# Sequence changes at the interface between a two-helix minibinder and a Novosphingobium transcriptional regulator

The target is a transcriptional regulator from Novosphingobium, and the sequence shown may be a single domain of it.

Target sequence: MPDPGLKIAQELMADADARHVIAELSCWYDDKIPYAREVARDIGMPVEQLRGILQRLIAGGYATYGPLFREDDGMPIGSSYWLTETGEQLRLVMPGFAQAVLSR

Starting design, a minibinder of 75 residues: HRRGARSAREEELRRLRRILRRARRRIAQVERAIRYLRASGGPEDEDILREALAQRAELRRRERKFERAIERVLQ

Predicted complex (target, then binder):
Amino acid sequence: MPDPGLKIAQELMADADARHVIAELSCWYDDKIPYAREVARDIGMPVEQLRGILQRLIAGGYATYGPLFREDDGMPIGSSYWLTETGEQLRLVMPGFAQAVLSR
Amino acid sequence: HRRGARSAREEELRRLRRILRRARRRIAQVERAIRYLRASGGPEDEDILREALAQRAELRRRERKFERAIERVLQ
């Protein structure tokens, strides 16, 4: 029986908009992550489409949703999405992806 | 190619060190959040504290992984 996570990865890789989200989303180690409400604007995607893609990424273990904390004192200031380590590994193997990310 | 392999090794070390430095900064941010939540948070902040503790554990696990990866490249 095929691994459900592999099926999700195959579906994501076939979807150009999902690849765009994977390419542009913050990584687990980033210390400057935009608020969840700003992600759609920053990526340039309608909110409903982005939500569907993020739900699939989270279901596959490629992204997570979590709290953000103010740098100076640690006060909770909001929430956002970022790639997990598994999501970063998926991003690194996408054709042409590393070139686009390193360029900016 | 010998020169190409040395350059690739140097690039990998720079990438790993950059990730590790950024992860350590994020660990410091999360540690400040934990201190904040313990000092000023009430019962309603217990879920956020639990999430911050989980983030710290994950980040520290990744930190150790990247430290070992750097050691392997330097061998």

The complexes described here, and every gain, loss or absence of change in binding, are computational estimates, not laboratory measurements.

## Position 33 and the Phe69–Gly74 surface

The first mutant carries a single substitution in helix 1 of the binder, Ala33Leu. Carrying Ala33Leu, the binder is probably a much weaker binder than the starting design, which remains the working design. Ala33 packs against the target's Phe69 and Gly74. With leucine the model no longer places the binder reliably, so no new contacts can be read. A plausible reason is size: the small alanine lies close to the target, and the bulkier leucine may not fit there.

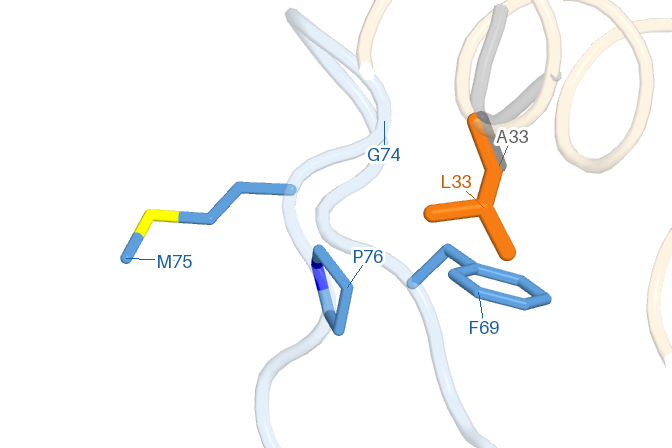
Close-up of Ala33Leu laid onto the earlier design's pose, with the old side chain in gray, the new one in orange and target residues Phe69, Gly74, Met75 and Pro76 in blue. Here and below, any dashes link polar atoms that lie close in one sampled model; the text goes by what most predictions agree on, which may be fewer bonds.

The next mutant combines Arg25His, Ala33Leu and Leu37Val in helix 1 with Leu59His in helix 2. This form of the binder is predicted to grip the target far less tightly, and the working design stands. In that design Arg25 forms salt bridges with the target's Asp31 and Glu71, Ala33 packs on Phe69 and Gly74, Leu37 on Pro76, and Leu59 on Trp28. None of these contacts can be followed into the mutant, whose pose is unreliable. Ala33Leu is damaging by itself in the model and may account for much of the loss; the share of the other three is unknown.

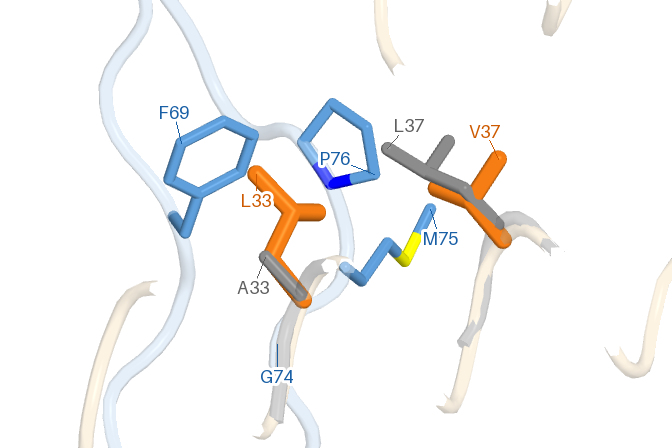
Close-up of Ala33Leu and Leu37Val laid onto the earlier design's pose, with target residues Phe69, Gly74, Met75 and Pro76.

## The Trp28–Asp31 loop

Arg22Lys changes one basic residue of helix 1 into another. Binding after Arg22Lys is predicted to be stronger, and the mutant becomes the working design. Arg22 packs on the target's Tyr29 and forms a salt bridge with Asp30. Lys22 keeps the packing, but the salt bridge is absent from this model, while the binder's Arg32 gains one with Glu71. That new ion pair may contribute to the gain, though the contacts at position 22 alone do not explain it. Lysine does preserve the positive charge beside an acidic loop.

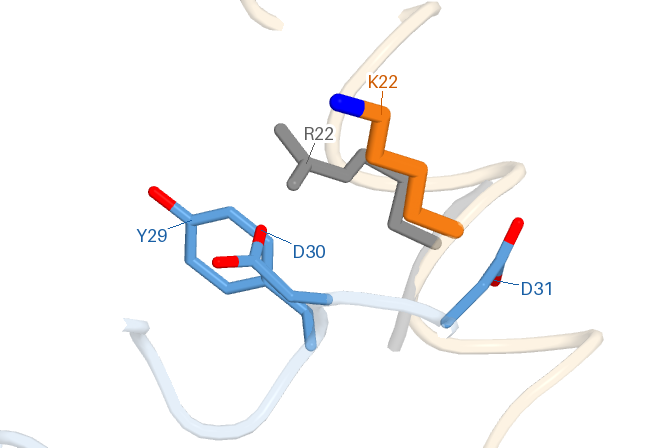
Close-up of Arg22Lys with target residues Tyr29, Asp30 and Asp31.

Two further helix 1 substitutions, Ala23Ile and Gln29Arg, are then made together. According to the structural model, the pair increases binding to the target, and both are carried forward in the working design. Ala23 makes only slight contact with the target's Tyr29, whereas Ile23 packs on Trp28. Gln29 touches Asp31 and Glu71 lightly; Arg29 hydrogen-bonds to the backbone of Asp31 and Phe69 and packs on Phe69 and Glu71. Arg32 loses its salt bridge with Glu71. The likely advantage is a larger nonpolar surface against Trp28 together with a positive charge near two acids, but the two effects are not separated.

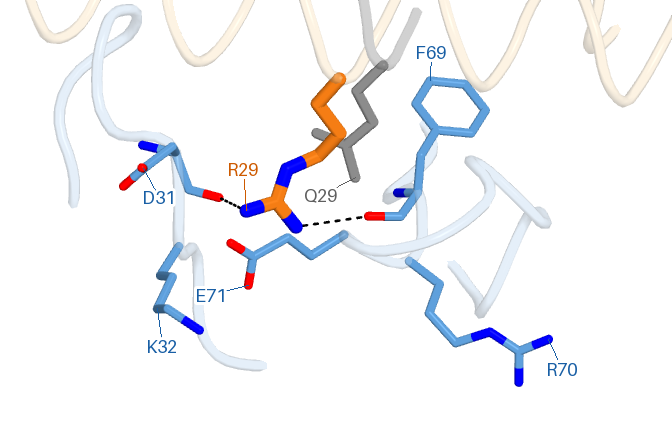
Close-up of Gln29Arg with target residues Asp31, Lys32, Phe69, Arg70 and Glu71.

## Helix 2 and the residues facing it

Glu46Arg reverses a charge in helix 2. As a result of Glu46Arg, affinity is expected to hold, and the working design is kept. Neither Glu46 nor Arg46 has a lasting contact with the target. The neutral prediction is therefore unsurprising: even a full change of charge should matter little where the side chain meets nothing.

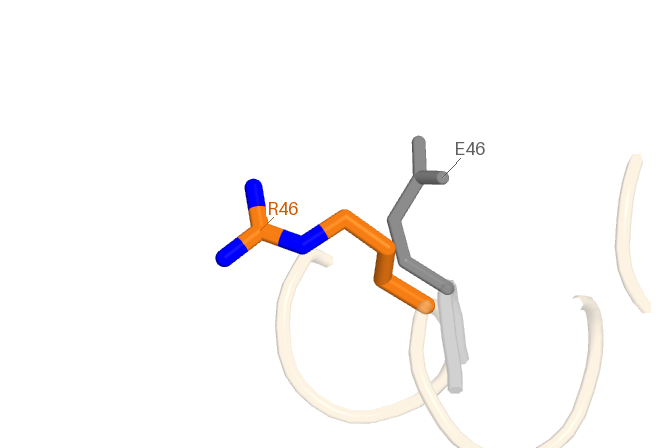
Close-up of Glu46Arg, where no target residue is close enough to be drawn.

Another mutant joins Lys22Glu, Arg26Ile and Arg32Thr in helix 1 to Ala52Ile in helix 2. The combination is predicted to weaken binding to the target severely, and it is set aside. In the working design Lys22 packs on the target's Tyr29 and pairs with Asp30. Arg26 packs on Trp82 and hydrogen-bonds to the backbone of Trp28 and Asp30, Arg32 does so to the backbone of Glu71, and Ala52 packs on Phe69. The mutant has no dependable pose to compare. One probable contributor is Glu22, which would bring a negative charge towards Asp30, but no single substitution can be held responsible.

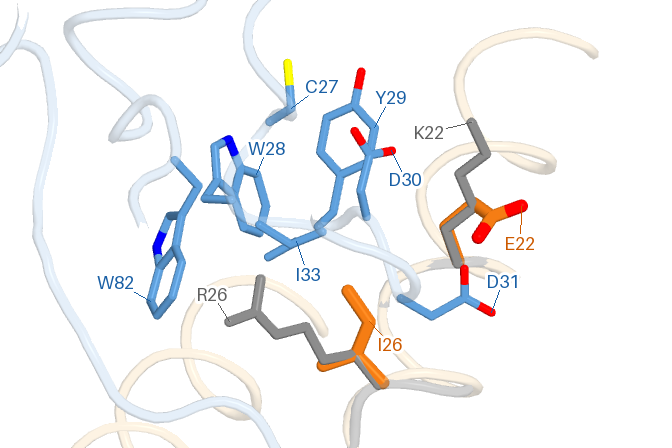
Close-up of Arg26Ile and Lys22Glu laid onto the earlier design's pose, with target residues Cys27, Trp28, Tyr29, Asp30, Asp31, Ile33 and Trp82.

Phe66Tyr adds a hydroxyl group to an aromatic residue of helix 2. Carrying Phe66Tyr, the binder is probably no different from the working design, which is retained. Phe66 packs on the target's Trp28, and so does Tyr66. The preserved aromatic ring probably explains why the estimate barely moves.

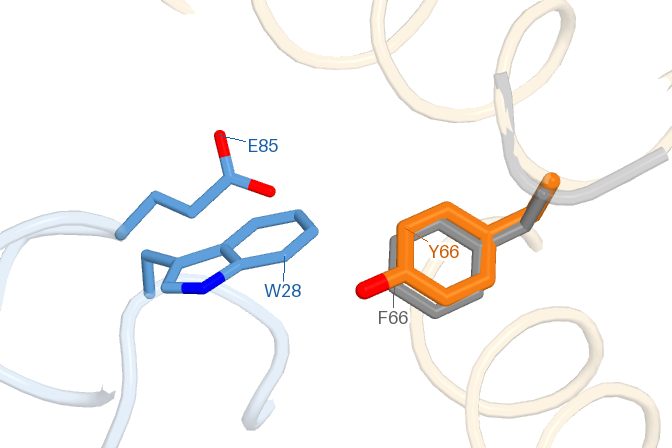
Close-up of Phe66Tyr with target residues Trp28 and Glu85.

The next mutant unites Ala33Gly in helix 1 with Glu46Arg, Gln55Glu and Arg62Asn in helix 2. This form is predicted to grip the target more tightly, and all four substitutions enter the working design. Gly33 only grazes the target's Phe69 and Gly74, on which Ala33 packs. Arg46 still meets nothing. Glu55 keeps the packing on Trp82 but loses Gln55's hydrogen bond to the backbone of Pro67. Asn62 stays against Trp28 while giving up Arg62's packing and salt bridge with Glu85. Leu37, meanwhile, gains packing on Phe69. The smaller residue at position 33 may allow that new contact, but the listed contacts do not fully explain the improvement, and the substitutions are not isolated.

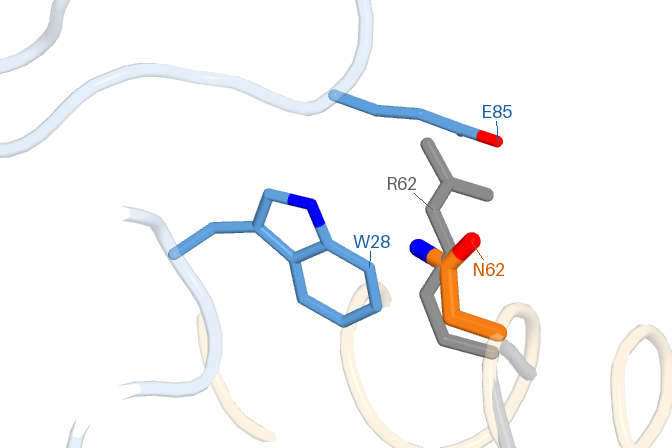
Close-up of Arg62Asn with target residues Trp28 and Glu85.

## The central arginines and the Phe69–Pro76 surface

Arg26Ile, Arg29Val, Val30Gln and Leu37Met all fall in helix 1. Binding after these four substitutions is predicted to be far weaker, so the working design is unchanged. There, Arg26 packs on the target's Tyr29 and hydrogen-bonds to the backbone of Trp28 and Asp30. Arg29 forms a salt bridge with Asp31, hydrogen-bonds to the backbone of Phe69, and packs on Phe69 and Glu71. Val30 only brushes Phe69, while Leu37 packs on Phe69 and Pro76. The mutant's placement is too uncertain for comparison. Isoleucine and valine cannot replace the arginines' polar contacts, which probably contributes to the loss.

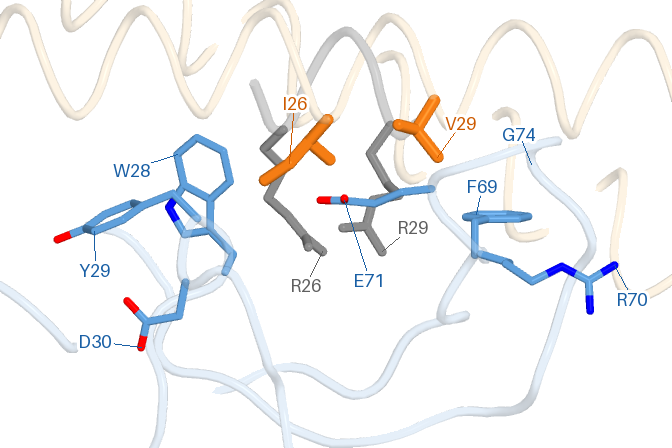
Close-up of Arg29Val and Arg26Ile with target residues Trp28, Tyr29, Asp30, Phe69, Arg70, Glu71 and Gly74.

Arg26Tyr and Tyr36Arg place a new aromatic residue and a new charge in helix 1. According to the structural model, the pair decreases binding to the target by a large margin, and it is not adopted. Tyr26 makes only faint contact with the target's Asp30, Lys32, Pro67, Leu68 and Phe69, without Arg26's backbone hydrogen bonds. Tyr36 packs on Gly74, Met75 and Pro76; Arg36 instead packs on Asp73 and Met75, with a salt bridge to Asp73 and a hydrogen bond to its backbone. Elsewhere, Arg29 now packs on Arg70, and Ile48 leaves Pro67. The new ion pair apparently does not make up for the contacts lost.

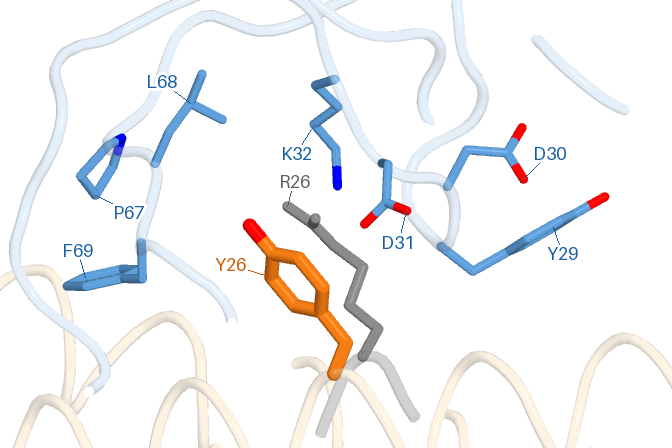
Close-up of Arg26Tyr with target residues Tyr29, Asp30, Asp31, Lys32, Pro67, Leu68 and Phe69.

Leu37Trp is a single substitution in helix 1. As a result of Leu37Trp, affinity is expected to fall sharply, and the working design remains in place. Leu37 packs on both Phe69 and Pro76 of the target; Trp37 keeps only Pro76. The salt bridge between the binder's Arg29 and Asp31 also disappears. Tryptophan is nonpolar enough for this surface, so its bulk is the likelier problem.

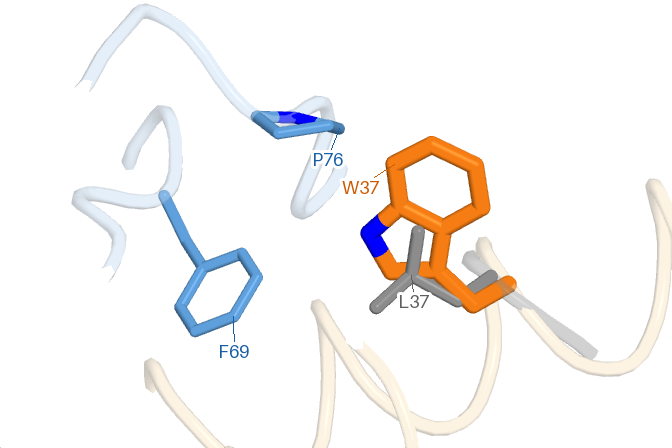
Close-up of Leu37Trp with target residues Phe69 and Pro76.

Arg29His in helix 1 is paired with Ile48Asn in helix 2. Together they are predicted to weaken binding to the target, and neither is kept. His29 still packs on the target's Phe69 and hydrogen-bonds to its backbone, and it also hydrogen-bonds to Glu71, but the salt bridge with Asp31 is gone. Ile48 packs on Pro67 and Phe69, whereas Asn48 lightly touches Pro67 and Pro76. Arg32 gains a salt bridge with Glu71, and Arg26 loses its hydrogen bond to the backbone of Asp30. A polar asparagine probably suits this nonpolar patch less well than isoleucine, although the share of each substitution is unresolved.

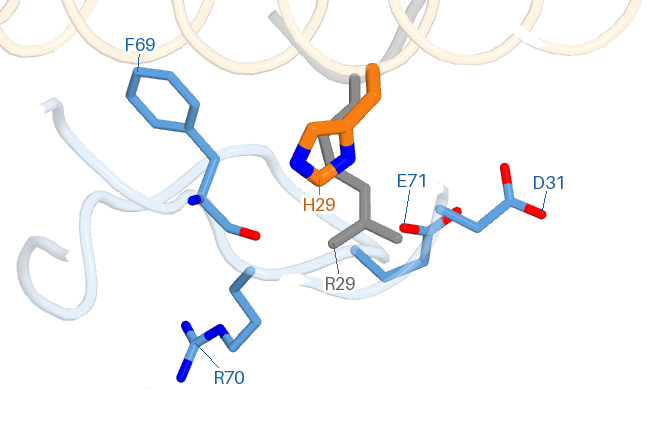
Close-up of Arg29His with target residues Asp31, Phe69, Arg70 and Glu71.

Arg26Phe and Ile48Phe introduce an aromatic ring into each helix. Carrying both, the binder is probably much weaker than the working design, which is retained. The contacts at stake are Arg26's packing on the target's Tyr29, its hydrogen bonds to the backbone of Trp28 and Asp30, and Ile48's packing on Pro67 and Phe69. The mutant gives no reliable pose. Phenylalanine's side chain cannot form the hydrogen bonds made by Arg26, a likely but unisolated cause.

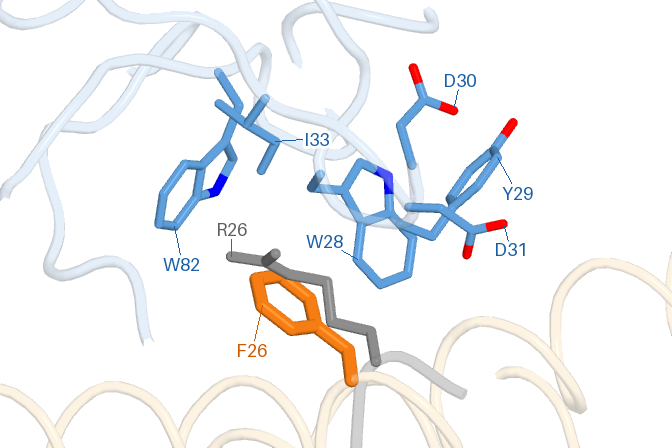
Close-up of Arg26Phe with target residues Trp28, Tyr29, Asp30, Asp31, Ile33 and Trp82.

Four helix 1 substitutions follow: Ile23Tyr, Arg26Tyr, Arg29Gly and Tyr36Trp. This form of the binder is predicted to grip the target far less tightly, and it is discarded. Tyr23 keeps the packing on the target's Trp28 and adds a hydrogen bond to Glu85. Tyr26 packs on Trp28 but lacks Arg26's backbone hydrogen bonds, and Gly29 only skims Phe69. Trp36 retains Gly74, Met75 and Pro76 and adds Asp73. Further away, Ile19 loses Tyr29, Ile48 loses Phe69 and Glu55 loses Trp82. Replacing two charged arginines probably costs more than the added aromatic contacts return.

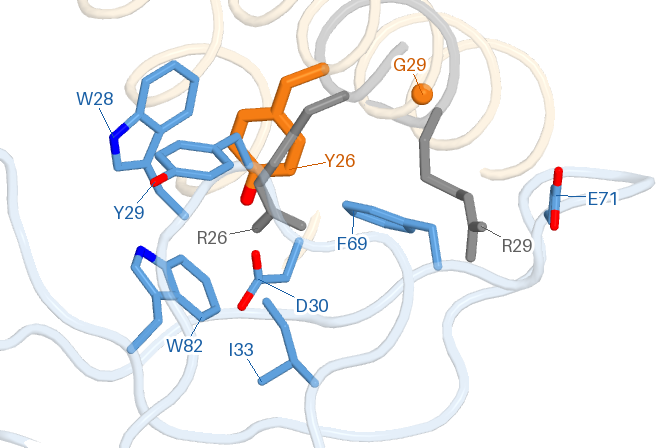
Close-up of Arg26Tyr and Arg29Gly with target residues Trp28, Tyr29, Asp30, Ile33, Phe69, Glu71 and Trp82.

The next mutant contains Arg2Pro, Arg29Asp and Arg32Ala in helix 1 and Glu55Gln in helix 2. Binding after these substitutions is predicted to be weaker, and the working design stays as it is. Position 2 has no lasting target contact in either form. Asp29 barely meets the target's Asp31, Phe69 and Glu71, and Ala32 exchanges a hydrogen bond to the backbone of Glu71 for slight contact with Asp73 and Gly74. Gln55 keeps Trp82 and gains a hydrogen bond to the backbone of Pro67. Arg25 now packs on Asp31, and Arg26 packs on Asp30 and Asp31 but loses its hydrogen bond to the backbone of Asp30. Like charges around Asp29 offer a plausible reason for the decline.

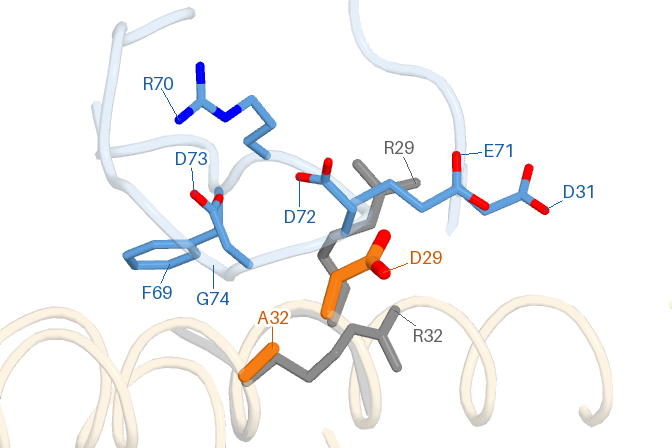
Close-up of Arg29Asp and Arg32Ala with target residues Asp31, Phe69, Arg70, Glu71, Asp72, Asp73 and Gly74.

## The Trp28 contact and the outer helix positions

Ile19Leu and Val30Glu in helix 1 are combined with Glu51Asp and Phe66Thr in helix 2. According to the structural model, this set greatly decreases binding to the target, and it is rejected. In the working design Ile19 packs on the target's Tyr29, Glu51 on Pro67 and Phe66 on Trp28, while Val30 lightly touches Phe69. The binder shifts in the mutant's model: all four positions lose lasting contact, as does the salt bridge between Arg29 and Asp31. Threonine has no aromatic ring to offer Trp28, which may contribute, but the set cannot be untangled.

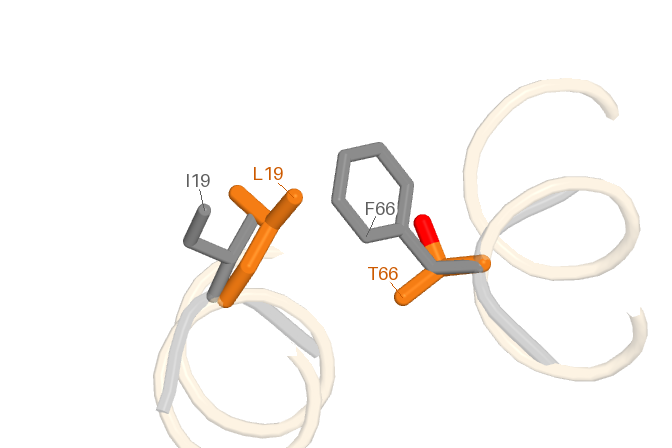
Close-up of Ile19Leu and Phe66Thr with the old binder laid onto the new pose, where no target residue is close enough to be drawn.

Phe66Trp enlarges the aromatic residue in helix 2. As a result of Phe66Trp, affinity is expected to hold, and the working design is not replaced. Trp66 packs on the target's Trp28 as Phe66 does, although Arg26 loses its hydrogen bond to the backbone of Asp30. Retained aromatic packing probably explains most of the neutral estimate.

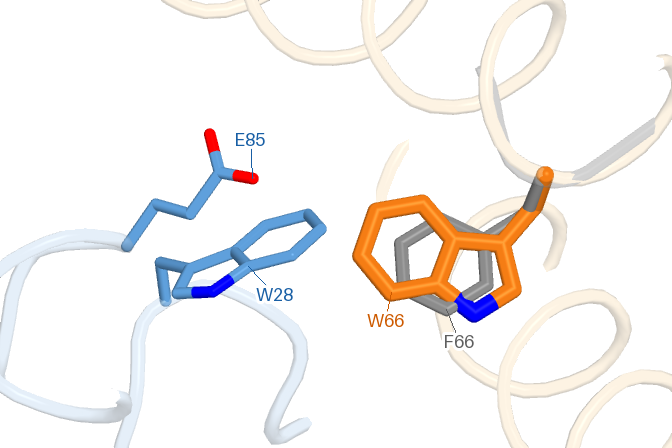
Close-up of Phe66Trp with target residues Trp28 and Glu85.

The remaining mutant carries Arg25Gly, Arg29Asn and Tyr36Asp in helix 1 and Glu51Tyr in helix 2. The set is predicted to weaken binding to the target severely, and the working design is left unaltered. Arg25's slight contact with the target's Asp31 vanishes with glycine. Asn29 hydrogen-bonds to the backbone of Phe69 and Arg70 but loses the salt bridge with Asp31. Asp36 barely reaches Asp73, Gly74, Met75 and Pro76, and Leu37 leaves Pro76. Tyr51 still packs on Pro67, as Glu51 does. Exchanging Tyr36 for a small acid near Asp73 is probably unfavorable, though its effect is not isolated.

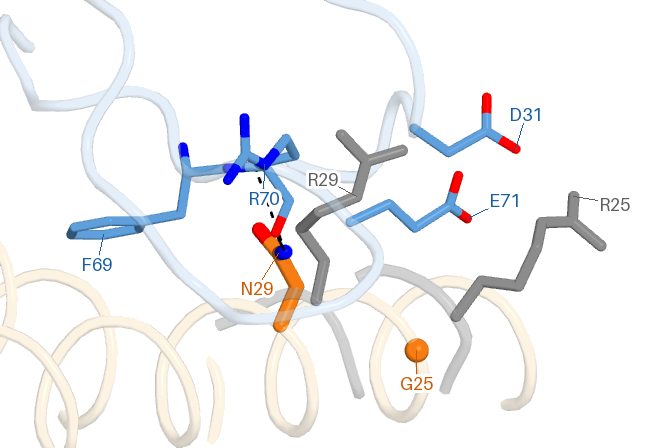
Close-up of Arg29Asn and Arg25Gly with target residues Asp31, Phe69, Arg70 and Glu71.

The best design overall is thus the mutant that brought in Gly33, Arg46, Glu55 and Asn62 on top of Lys22, Ile23 and Arg29. It is predicted to bind far more strongly than the starting design.

Final design: HRRGARSAREEELRRLRRILRKIRRRIARVERGIRYLRASGGPEDRDILREALAERAELRRNERKFERAIERVLQ

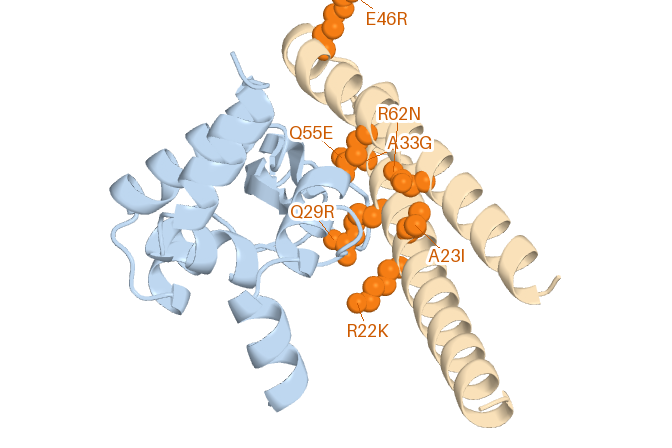
The whole final complex, with the target in pale blue, the binder in pale orange and the side chains that differ from the starting design as orange spheres.

## What this target wants from a binder

The predictions favor a helix 1 that sets positive charge against the target's acidic loops. Arg29 joins Asp31, Phe69 and Glu71, and every mutant that replaces it is predicted to be weaker. Arg26 reaches the backbone of Trp28 and Asp30, and isoleucine, tyrosine and phenylalanine there all occur in much weaker mutants. These replacements always came with others, so the evidence is consistent rather than conclusive. Lysine is favored over arginine at position 22, and acids are best avoided at positions 22 and 29.

Around Phe69 and Pro76, fit appears to matter as much as nonpolar character. Position 33 should stay small, since leucine alone is very costly there. Leu37 should not become tryptophan. Ile48 and Tyr36 also look worth keeping, though their replacements were never tested alone.

Against Trp28, position 66 needs an aromatic residue: phenylalanine, tyrosine and tryptophan are predicted to be equivalent. Ile23 adds nonpolar packing there, in a favorable pair with Arg29. Position 46 tolerates a reversal of charge, and the salt bridge from position 62 to Glu85 appears dispensable in the final combination, where Lys65 still pairs with that acid.